The target is SigW, an ECF RNA polymerase sigma factor from Eubacteriales; the chain shown may be one domain of it.

Target sequence: MDIEEQYDKIYHYCYFKIYDKQLAQDITQETFLRFYKQELNFDSSKHLPYLYTIARNLCIDEFRKKAIESLENFQDEAIYDPYEEWVDNLTLRTIIQKMPLEEQELIFLRYVNEMSITSICSIMGISRFAIYRKLSKSLKWLKQELRKEGFNR

Starting minibinder, 89 residues: MEEILEEIERRLEELLESGDSDSNFRILLRMLLHLVRQIRRYRRRGRRISSRFKRRIRTKLEFIMELSRKSEYREQLERFIRILERFVR

Here is the predicted structure of the unmutated complex.
């Protein structure tokens, strides 16, 4: 597996989670440094879920810190669309963003970063059954919303 | 001093654009580029560089130095690292 490709995938996942390009780059670098310090074989796909677990935990910690800073020192930061790089259709991006954040993360891991269901179980800490149920529900909902917008061809 | 950091940033960007096929080399370049940008951003705020920030950057540079030992571009990477170390000494 190409390590540079995984670096990019981790960056985009962090960017999706944190909505800040500079902070996402910081978290990505820290993720890989922590992964290397554990002397795990990066070339082995069995360690890939662990790489994402590190990134996910760092993103959660940084998101909490950013939320606290916003309450204490409100700053007007640019709002951005994390799906713009991956989804060309503006209507589809808007519809996806209406989904619960957990379902958006599941869609991103599964279809944007192409993670296996087994890996997602490890990364998100939810059962395989729950993943299939959420994916089925989410995709059905997306299909219905697209029909409302006239995308049923 | 700011001119040196700007030159390093520009050179790192040029190396990344050249299309070197070695994935490990490119990741090390991206890590160094990010560190240069962090140092420049910190200095532009006009604040003294904190001991915690210096130690964090030094730790990252040390780790990048170890990873660079496997690269055929080891000498060039080490030159960038040593220059950056001066800013966080």

Every structure and binding effect described here is a computed estimate, and only experiments could confirm it.

## Step 1: Arg30Leu/Lys60Gln

We begin with two mutations made together: Arg30Leu in helix 2 of the binder and Lys60Gln in helix 3. The pair is predicted to be deleterious, so the starting design stays as the reference. What did these side chains do before? The model can't say: it settles on no reliable placement of the binder, with or without the mutations. What we do know is that both changes remove a positive charge, and the target has acidic residues to offer. Losing that attraction may be the problem, but this step can't tell us which position matters more.

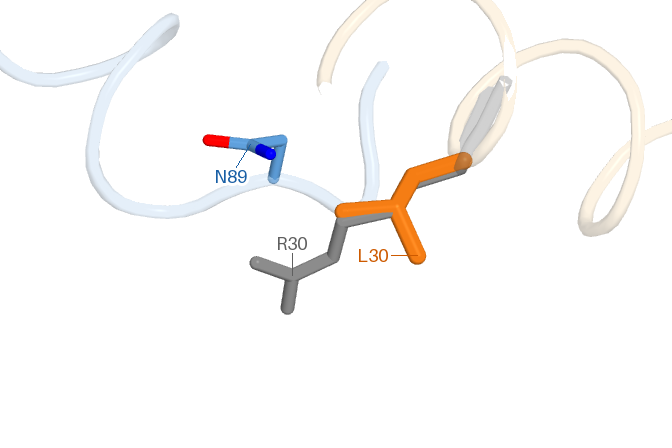
Close-up of Arg30Leu, with the old binder laid onto the new pose: old side chain gray, new one orange, and target residue Asn89 blue. Throughout, dashed lines are the polar contacts of just the one model drawn; a bond that most other predictions lack is treated as absent in the text.

## Step 2: His34Glu

Now a single mutation, His34Glu, in the middle of helix 2. By the model, this binder is less likely to bind than the reference, and histidine stays. A side chain that is neutral or partly positive becomes a negative one. On a target surface with acidic patches that could be unwelcome, though this is only an inference. No dependable contacts are modelled for either residue, so the structure neither supports nor refutes it.

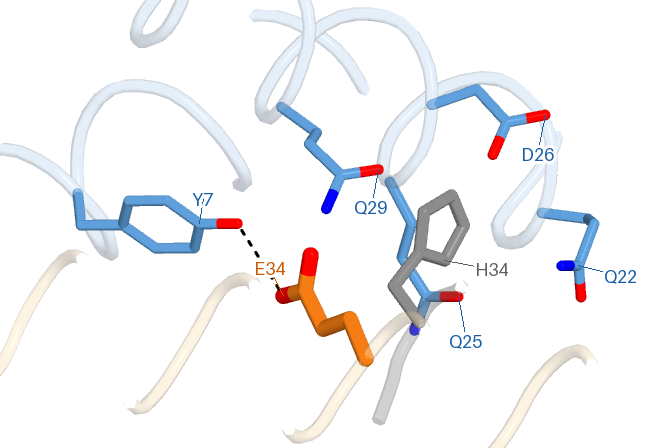
Close-up of His34Glu, with target residues Tyr7, Gln22, Gln25, Asp26 and Gln29.

## Step 3: Ser68Thr

Next comes Ser68Thr, in helix 3. It is predicted to be neutral, and the reference doesn't change. Threonine keeps serine's hydroxyl and adds one methyl group, so this is a small change to begin with. The model assigns no trustworthy contact to either side chain. The likeliest reading is that this position has little to do with the target.

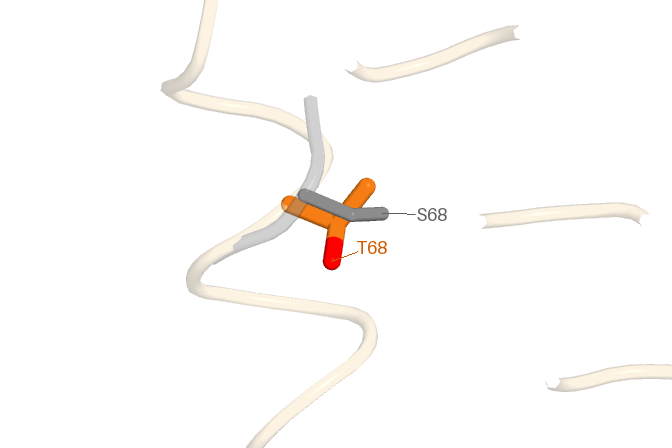
Close-up of Ser68Thr, with no target residue close enough to be drawn.

## Step 4: Arg26Phe/Phe63Tyr

Two mutations again: Arg26Phe in helix 2 and Phe63Tyr in helix 3. Together they are predicted to bind more weakly, so neither is carried forward. The first swaps a positive charge for an aromatic ring; the second keeps the ring and adds a hydroxyl. Giving up the charge at 26 may hurt near an acidic target, and a polar group at 63 may sit badly, but the two effects can't be separated here. With no confident pose, there are no contacts to settle the matter.

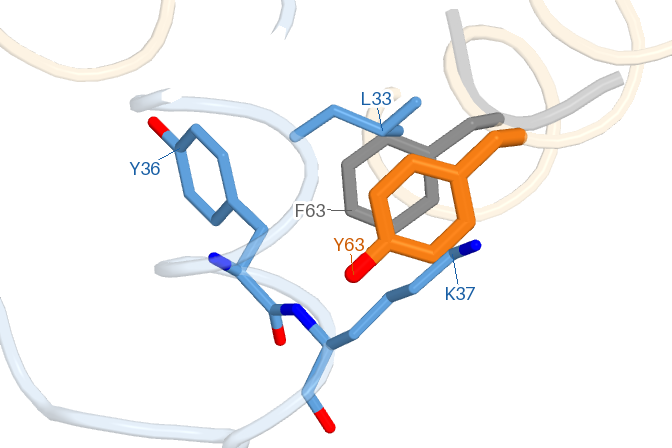
Close-up of Phe63Tyr, with target residues Leu33, Tyr36 and Lys37.

## Step 5: Arg30Tyr

We return to position 30, this time alone, with Arg30Tyr. The mutation is predicted to be deleterious, and arginine remains in the reference. Tyrosine is large and can still form hydrogen bonds, but it carries no positive charge. That loss is the simplest explanation, and it fits the leucine version in step 1 as well, although there Lys60 changed too. The interface itself is still not modelled with any confidence.

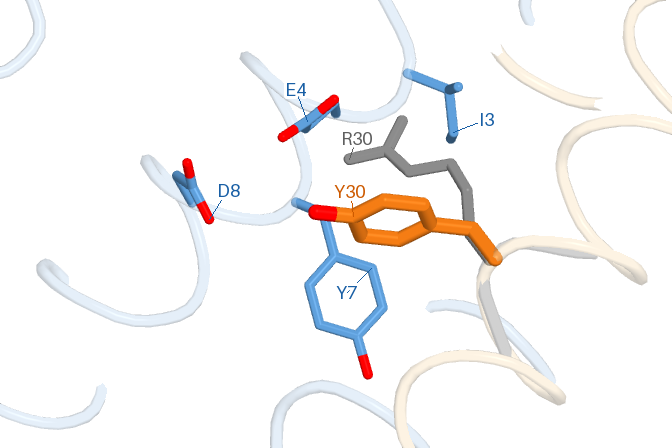
Close-up of Arg30Tyr, with the old binder laid onto the new pose and target residues Ile3, Glu4, Tyr7 and Asp8.

## Step 6: Phe63Met

Back to position 63 in helix 3, now with Phe63Met. This binder is predicted to bind more tightly than the reference, so methionine is carried forward. It also brings a change in what we can see: the model now places the binder with confidence, and Met63 rests against the target's Leu33. Phenylalanine had no reliable contact to compare. Both residues are hydrophobic, so greasiness alone is not the difference. Perhaps a slimmer, more flexible chain suits the space beside Leu33 better than a rigid ring does.

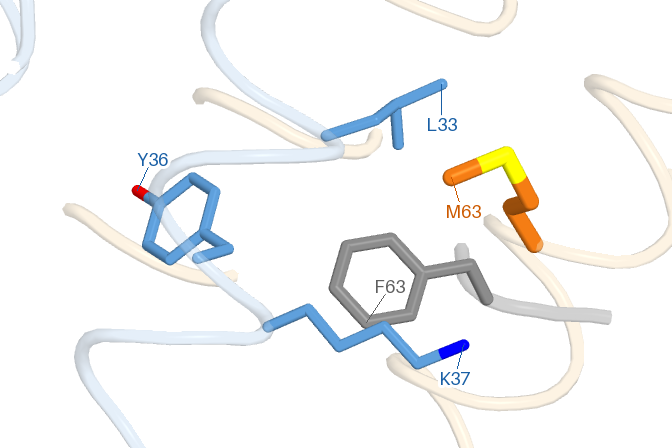
Close-up of Phe63Met, with target residues Leu33, Tyr36 and Lys37.

## Step 7: Met31Ile

With methionine at 63, the next mutation is Met31Ile, in helix 2. It is predicted to be beneficial and joins the reference. The contacts make this a puzzle. Met31 touches the target's Gln29, Phe32, Leu33 and Tyr36, and its backbone hydrogen-bonds to Gln29. Ile31 keeps only Gln29 and Leu33. Elsewhere, the binder's Arg30 loses a salt bridge with the target's Glu4, and His34 loses its contacts with Asp26. The one listed gain is the binder's Ile27 settling against Phe32. Counting contacts would not predict this improvement, and they don't explain it.

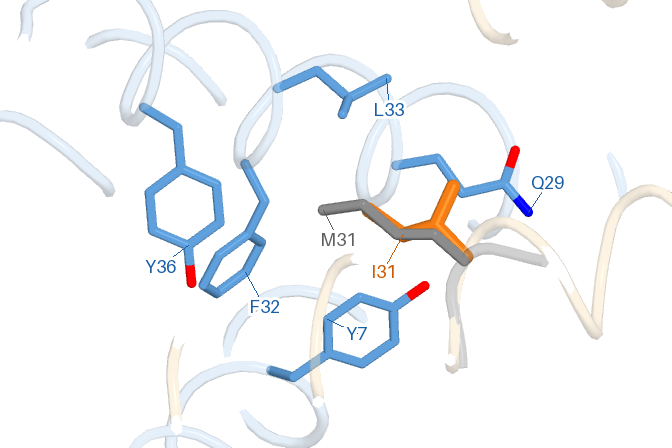
Close-up of Met31Ile, with target residues Tyr7, Gln29, Phe32, Leu33 and Tyr36.

## Step 8: Asn24Glu/His34Glu

Two mutations in helix 2 come next: Asn24Glu, and His34Glu, which we met in step 2. Together they are predicted to be beneficial, and both enter the reference. At 34, histidine makes only faint contact with the target's Tyr7, Gln25 and Gln29. Glutamate hydrogen-bonds to Tyr7 and Gln29 and lies against Gln25. That makes chemical sense, since a carboxylate pairs well with polar groups like these. At 24, the side chain stays against Tyr36 but gives up a hydrogen bond. Nearby, the binder's Ile31 now meets Tyr7, and Gln38 hydrogen-bonds to Gln25.

Why does Glu34 appear in a better design now, and in a worse one earlier? The surroundings have changed at 31 and 63, and Glu24 arrives with it. These steps can't say which of those matters.

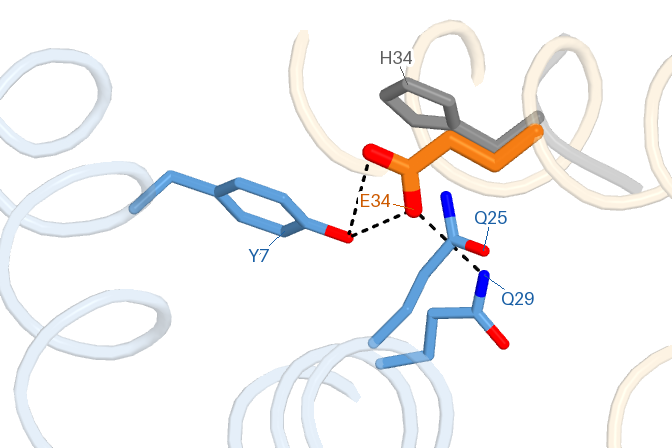
Close-up of His34Glu, with target residues Tyr7, Gln25 and Gln29.

## Step 9: Ser23Asn/Leu67Lys

This step pairs Ser23Asn, in helix 2, with Leu67Lys, in helix 3. The result is predicted to bind much more weakly, and the reference stands. Leu67 had been resting on the target's Leu33, Tyr36 and Lys37. Lys67 keeps the last two and hydrogen-bonds to the backbone of Tyr36, but it loses Leu33. A charged chain is probably a poor replacement in a greasy spot, and it also faces the target's own Lys37. Asn23, meanwhile, has a looser hold on Ile3 than serine did, and Glu34 loses both its hydrogen bonds. The blame can't be divided between the two mutations.

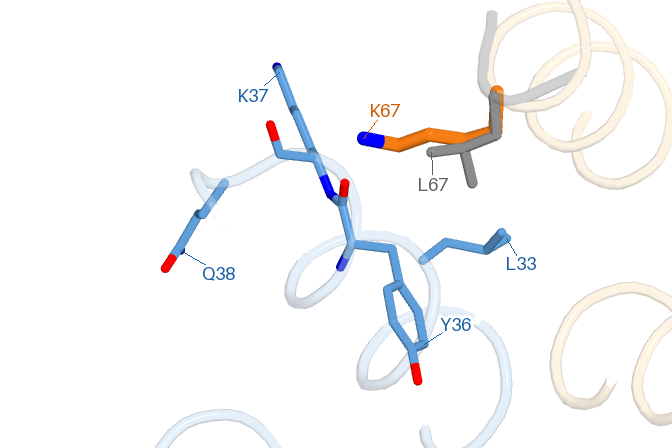
Close-up of Leu67Lys, with target residues Leu33, Tyr36, Lys37 and Gln38.

## Step 10: Lys60Glu/Lys70Arg

Both mutations here are in helix 3: Lys60Glu and Lys70Arg. By the model, this binder is far less likely to bind, and both lysines stay. In the reference, Lys60 forms a salt bridge with the target's Asp26, hydrogen-bonds to Gln29 and lies along Leu33. Lys70 forms a salt bridge with Glu39. After the change, no reliable pose remains at either position. Glu60 would put a negative charge where Asp26 already has one, so repulsion is a reasonable suspect. Arg70 keeps its positive charge, which makes it a less obvious culprit, though nothing here clears it.

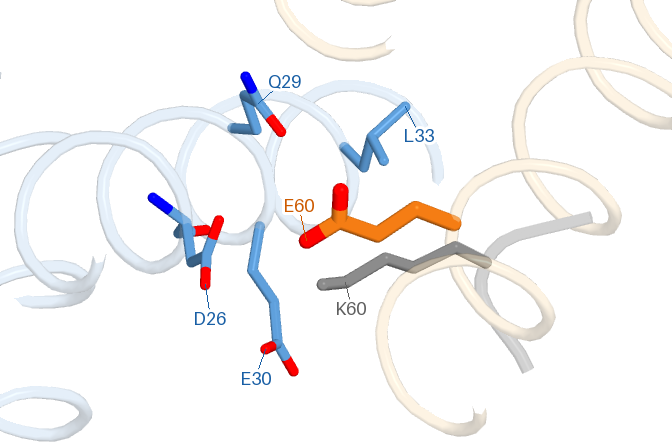
Close-up of Lys60Glu, with target residues Asp26, Gln29, Glu30 and Leu33.

## Step 11: Ile27Val/Arg30Phe

In helix 2 we now try Ile27Val with Arg30Phe. The pair is predicted to be strongly deleterious, and the reference is unchanged. Ile27 reaches the target's Ile3, Glu4, Tyr7, Phe32 and Tyr36; Val27 keeps only Ile3 and Tyr36 and picks up Phe42. Arg30 had a salt bridge with Asp8. Phe30 can't make one, and sits against Glu4 and Tyr7 instead. The whole pose shifts, and Arg26 loses its salt bridge with Glu4. A smaller hydrophobic residue and a missing charge could each contribute.

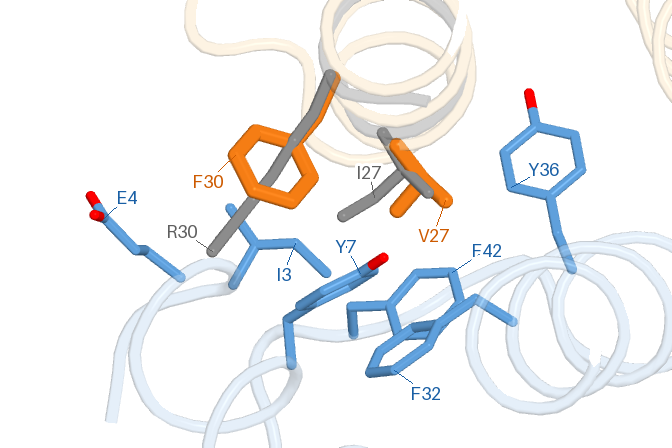
Close-up of Ile27Val/Arg30Phe, with the old binder laid onto the new pose and target residues Ile3, Glu4, Tyr7, Phe32, Tyr36 and Phe42.

## Step 12: Ile64Thr

A single mutation follows in helix 3: Ile64Thr. It is predicted to be strongly deleterious, and isoleucine stays. Ile64 lies against the target's Leu33, while Thr64 has only a marginal touch there. Threonine is similar in shape but smaller and more polar, so a lost hydrophobic contact is the natural inference. Since nothing else changes, the predicted loss belongs to this position alone.

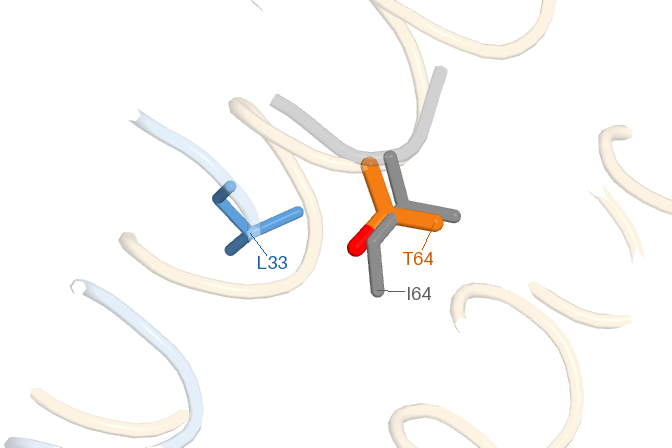
Close-up of Ile64Thr, with target residue Leu33.

## Step 13: Glu24Ser/Arg30Phe

Phenylalanine at 30 returns, this time with a different partner: Glu24Ser/Arg30Phe, both in helix 2. The pair is predicted to bind more weakly than the reference, so it is dropped. Ser24 still touches the target's Tyr36, as Glu24 did. Phe30 gains contact with Ile3 and Glu4 and keeps Tyr7, but the salt bridge with Asp8 is gone, and so is Arg26's with Glu4. Extra aromatic contact apparently doesn't make up for the lost charge pairing, though Ser24 may share in the loss.

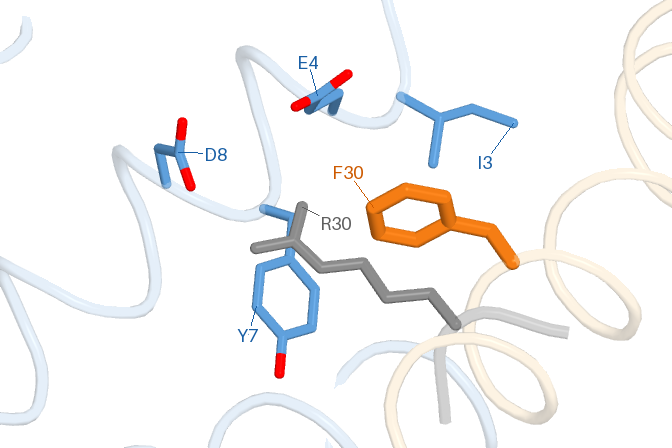
Close-up of Arg30Phe, with target residues Ile3, Glu4, Tyr7 and Asp8.

## Step 14: Lys60Arg

Position 60 comes back on its own, as Lys60Arg. This one is predicted to be neutral, and the reference keeps lysine. Arg60 holds the salt bridge with the target's Asp26 and adds another with Glu30. It hydrogen-bonds to the backbone of Asp26, where lysine bonded to Gln29, and it still lies against Gln29 and Leu33. The positive charge is preserved, which probably explains why so little changes. The additional salt bridge brings no predicted gain.

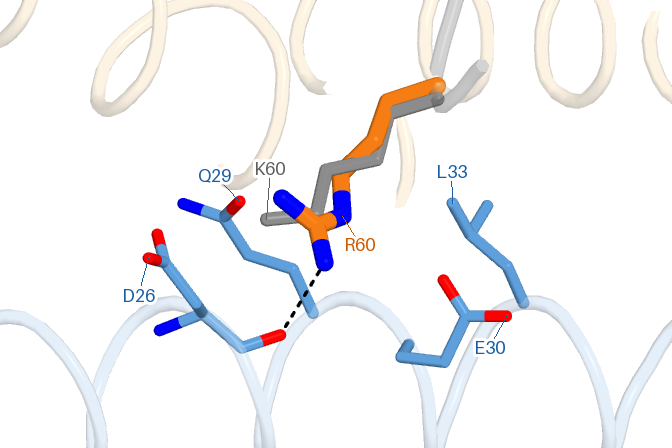
Close-up of Lys60Arg, with target residues Asp26, Gln29, Glu30 and Leu33.

## Step 15: Gln38Arg

Our last mutation is Gln38Arg, toward the end of helix 2. The model expects it to bind about as well as the reference, which therefore stays as it is. Gln38 hydrogen-bonds to the target's Gln25. Arg38 gives that up, lies against Gln22 and forms a salt bridge with Asp26. One polar contact is exchanged for another, and the two seem to balance.

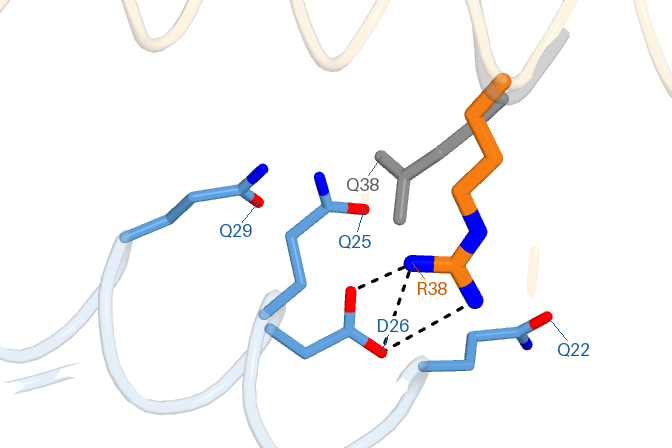
Close-up of Gln38Arg, with target residues Gln22, Gln25, Asp26 and Gln29.

## The design we end with

The best design is the reference set in step 8. It carries Asn24Glu, Met31Ile, His34Glu and Phe63Met, and is predicted to bind far more tightly than the starting minibinder.

Final sequence: MEEILEEIERRLEELLESGDSDSEFRILLRILLELVRQIRRYRRRGRRISSRFKRRIRTKLEMIMELSRKSEYREQLERFIRILERFVR

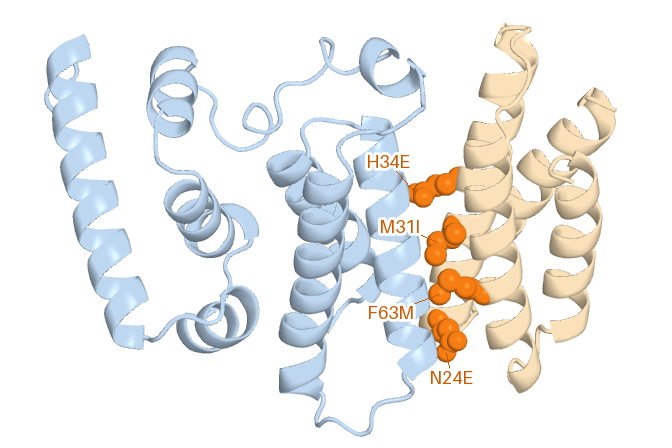
The whole final complex, target pale blue and binder pale orange, with the side chains that differ from the start shown as orange spheres.

## What this target wants from a binder

The predictions favor a hydrophobic core bordered by well-placed charges. In helix 3, positions 63, 64 and 67 meet the target's Leu33. Methionine is preferred to phenylalanine at 63, and isoleucine clearly to threonine at 64. Leucine looks right at 67, though lysine was tried there only alongside Ser23Asn. In helix 2, isoleucine is favored over methionine at 31, and it makes broad contact at 27, where valine was tested only with Arg30Phe.

Around that core, the target's acidic residues call for positive partners. Arg30 faces Asp8, and every replacement tried, whether leucine, tyrosine or phenylalanine, does worse, though only tyrosine was tested alone. Position 60, near Asp26, accepts lysine or arginine; glutamine and glutamate appear only in pairs that do worse. Arg26 with Glu4, Arg52 with Glu69 and Lys70 with Glu39 follow the same pattern, but no step tests any of them alone.

Glu34 suits the polar group of Tyr7, Gln25 and Gln29 in the final design, but its benefit seems to depend on its surroundings. Position 38 tolerates glutamine or arginine, and 68 appears indifferent to serine or threonine. What to avoid, then, is polarity against Leu33, a negative charge beside Asp26, and trading Arg30 for a ring.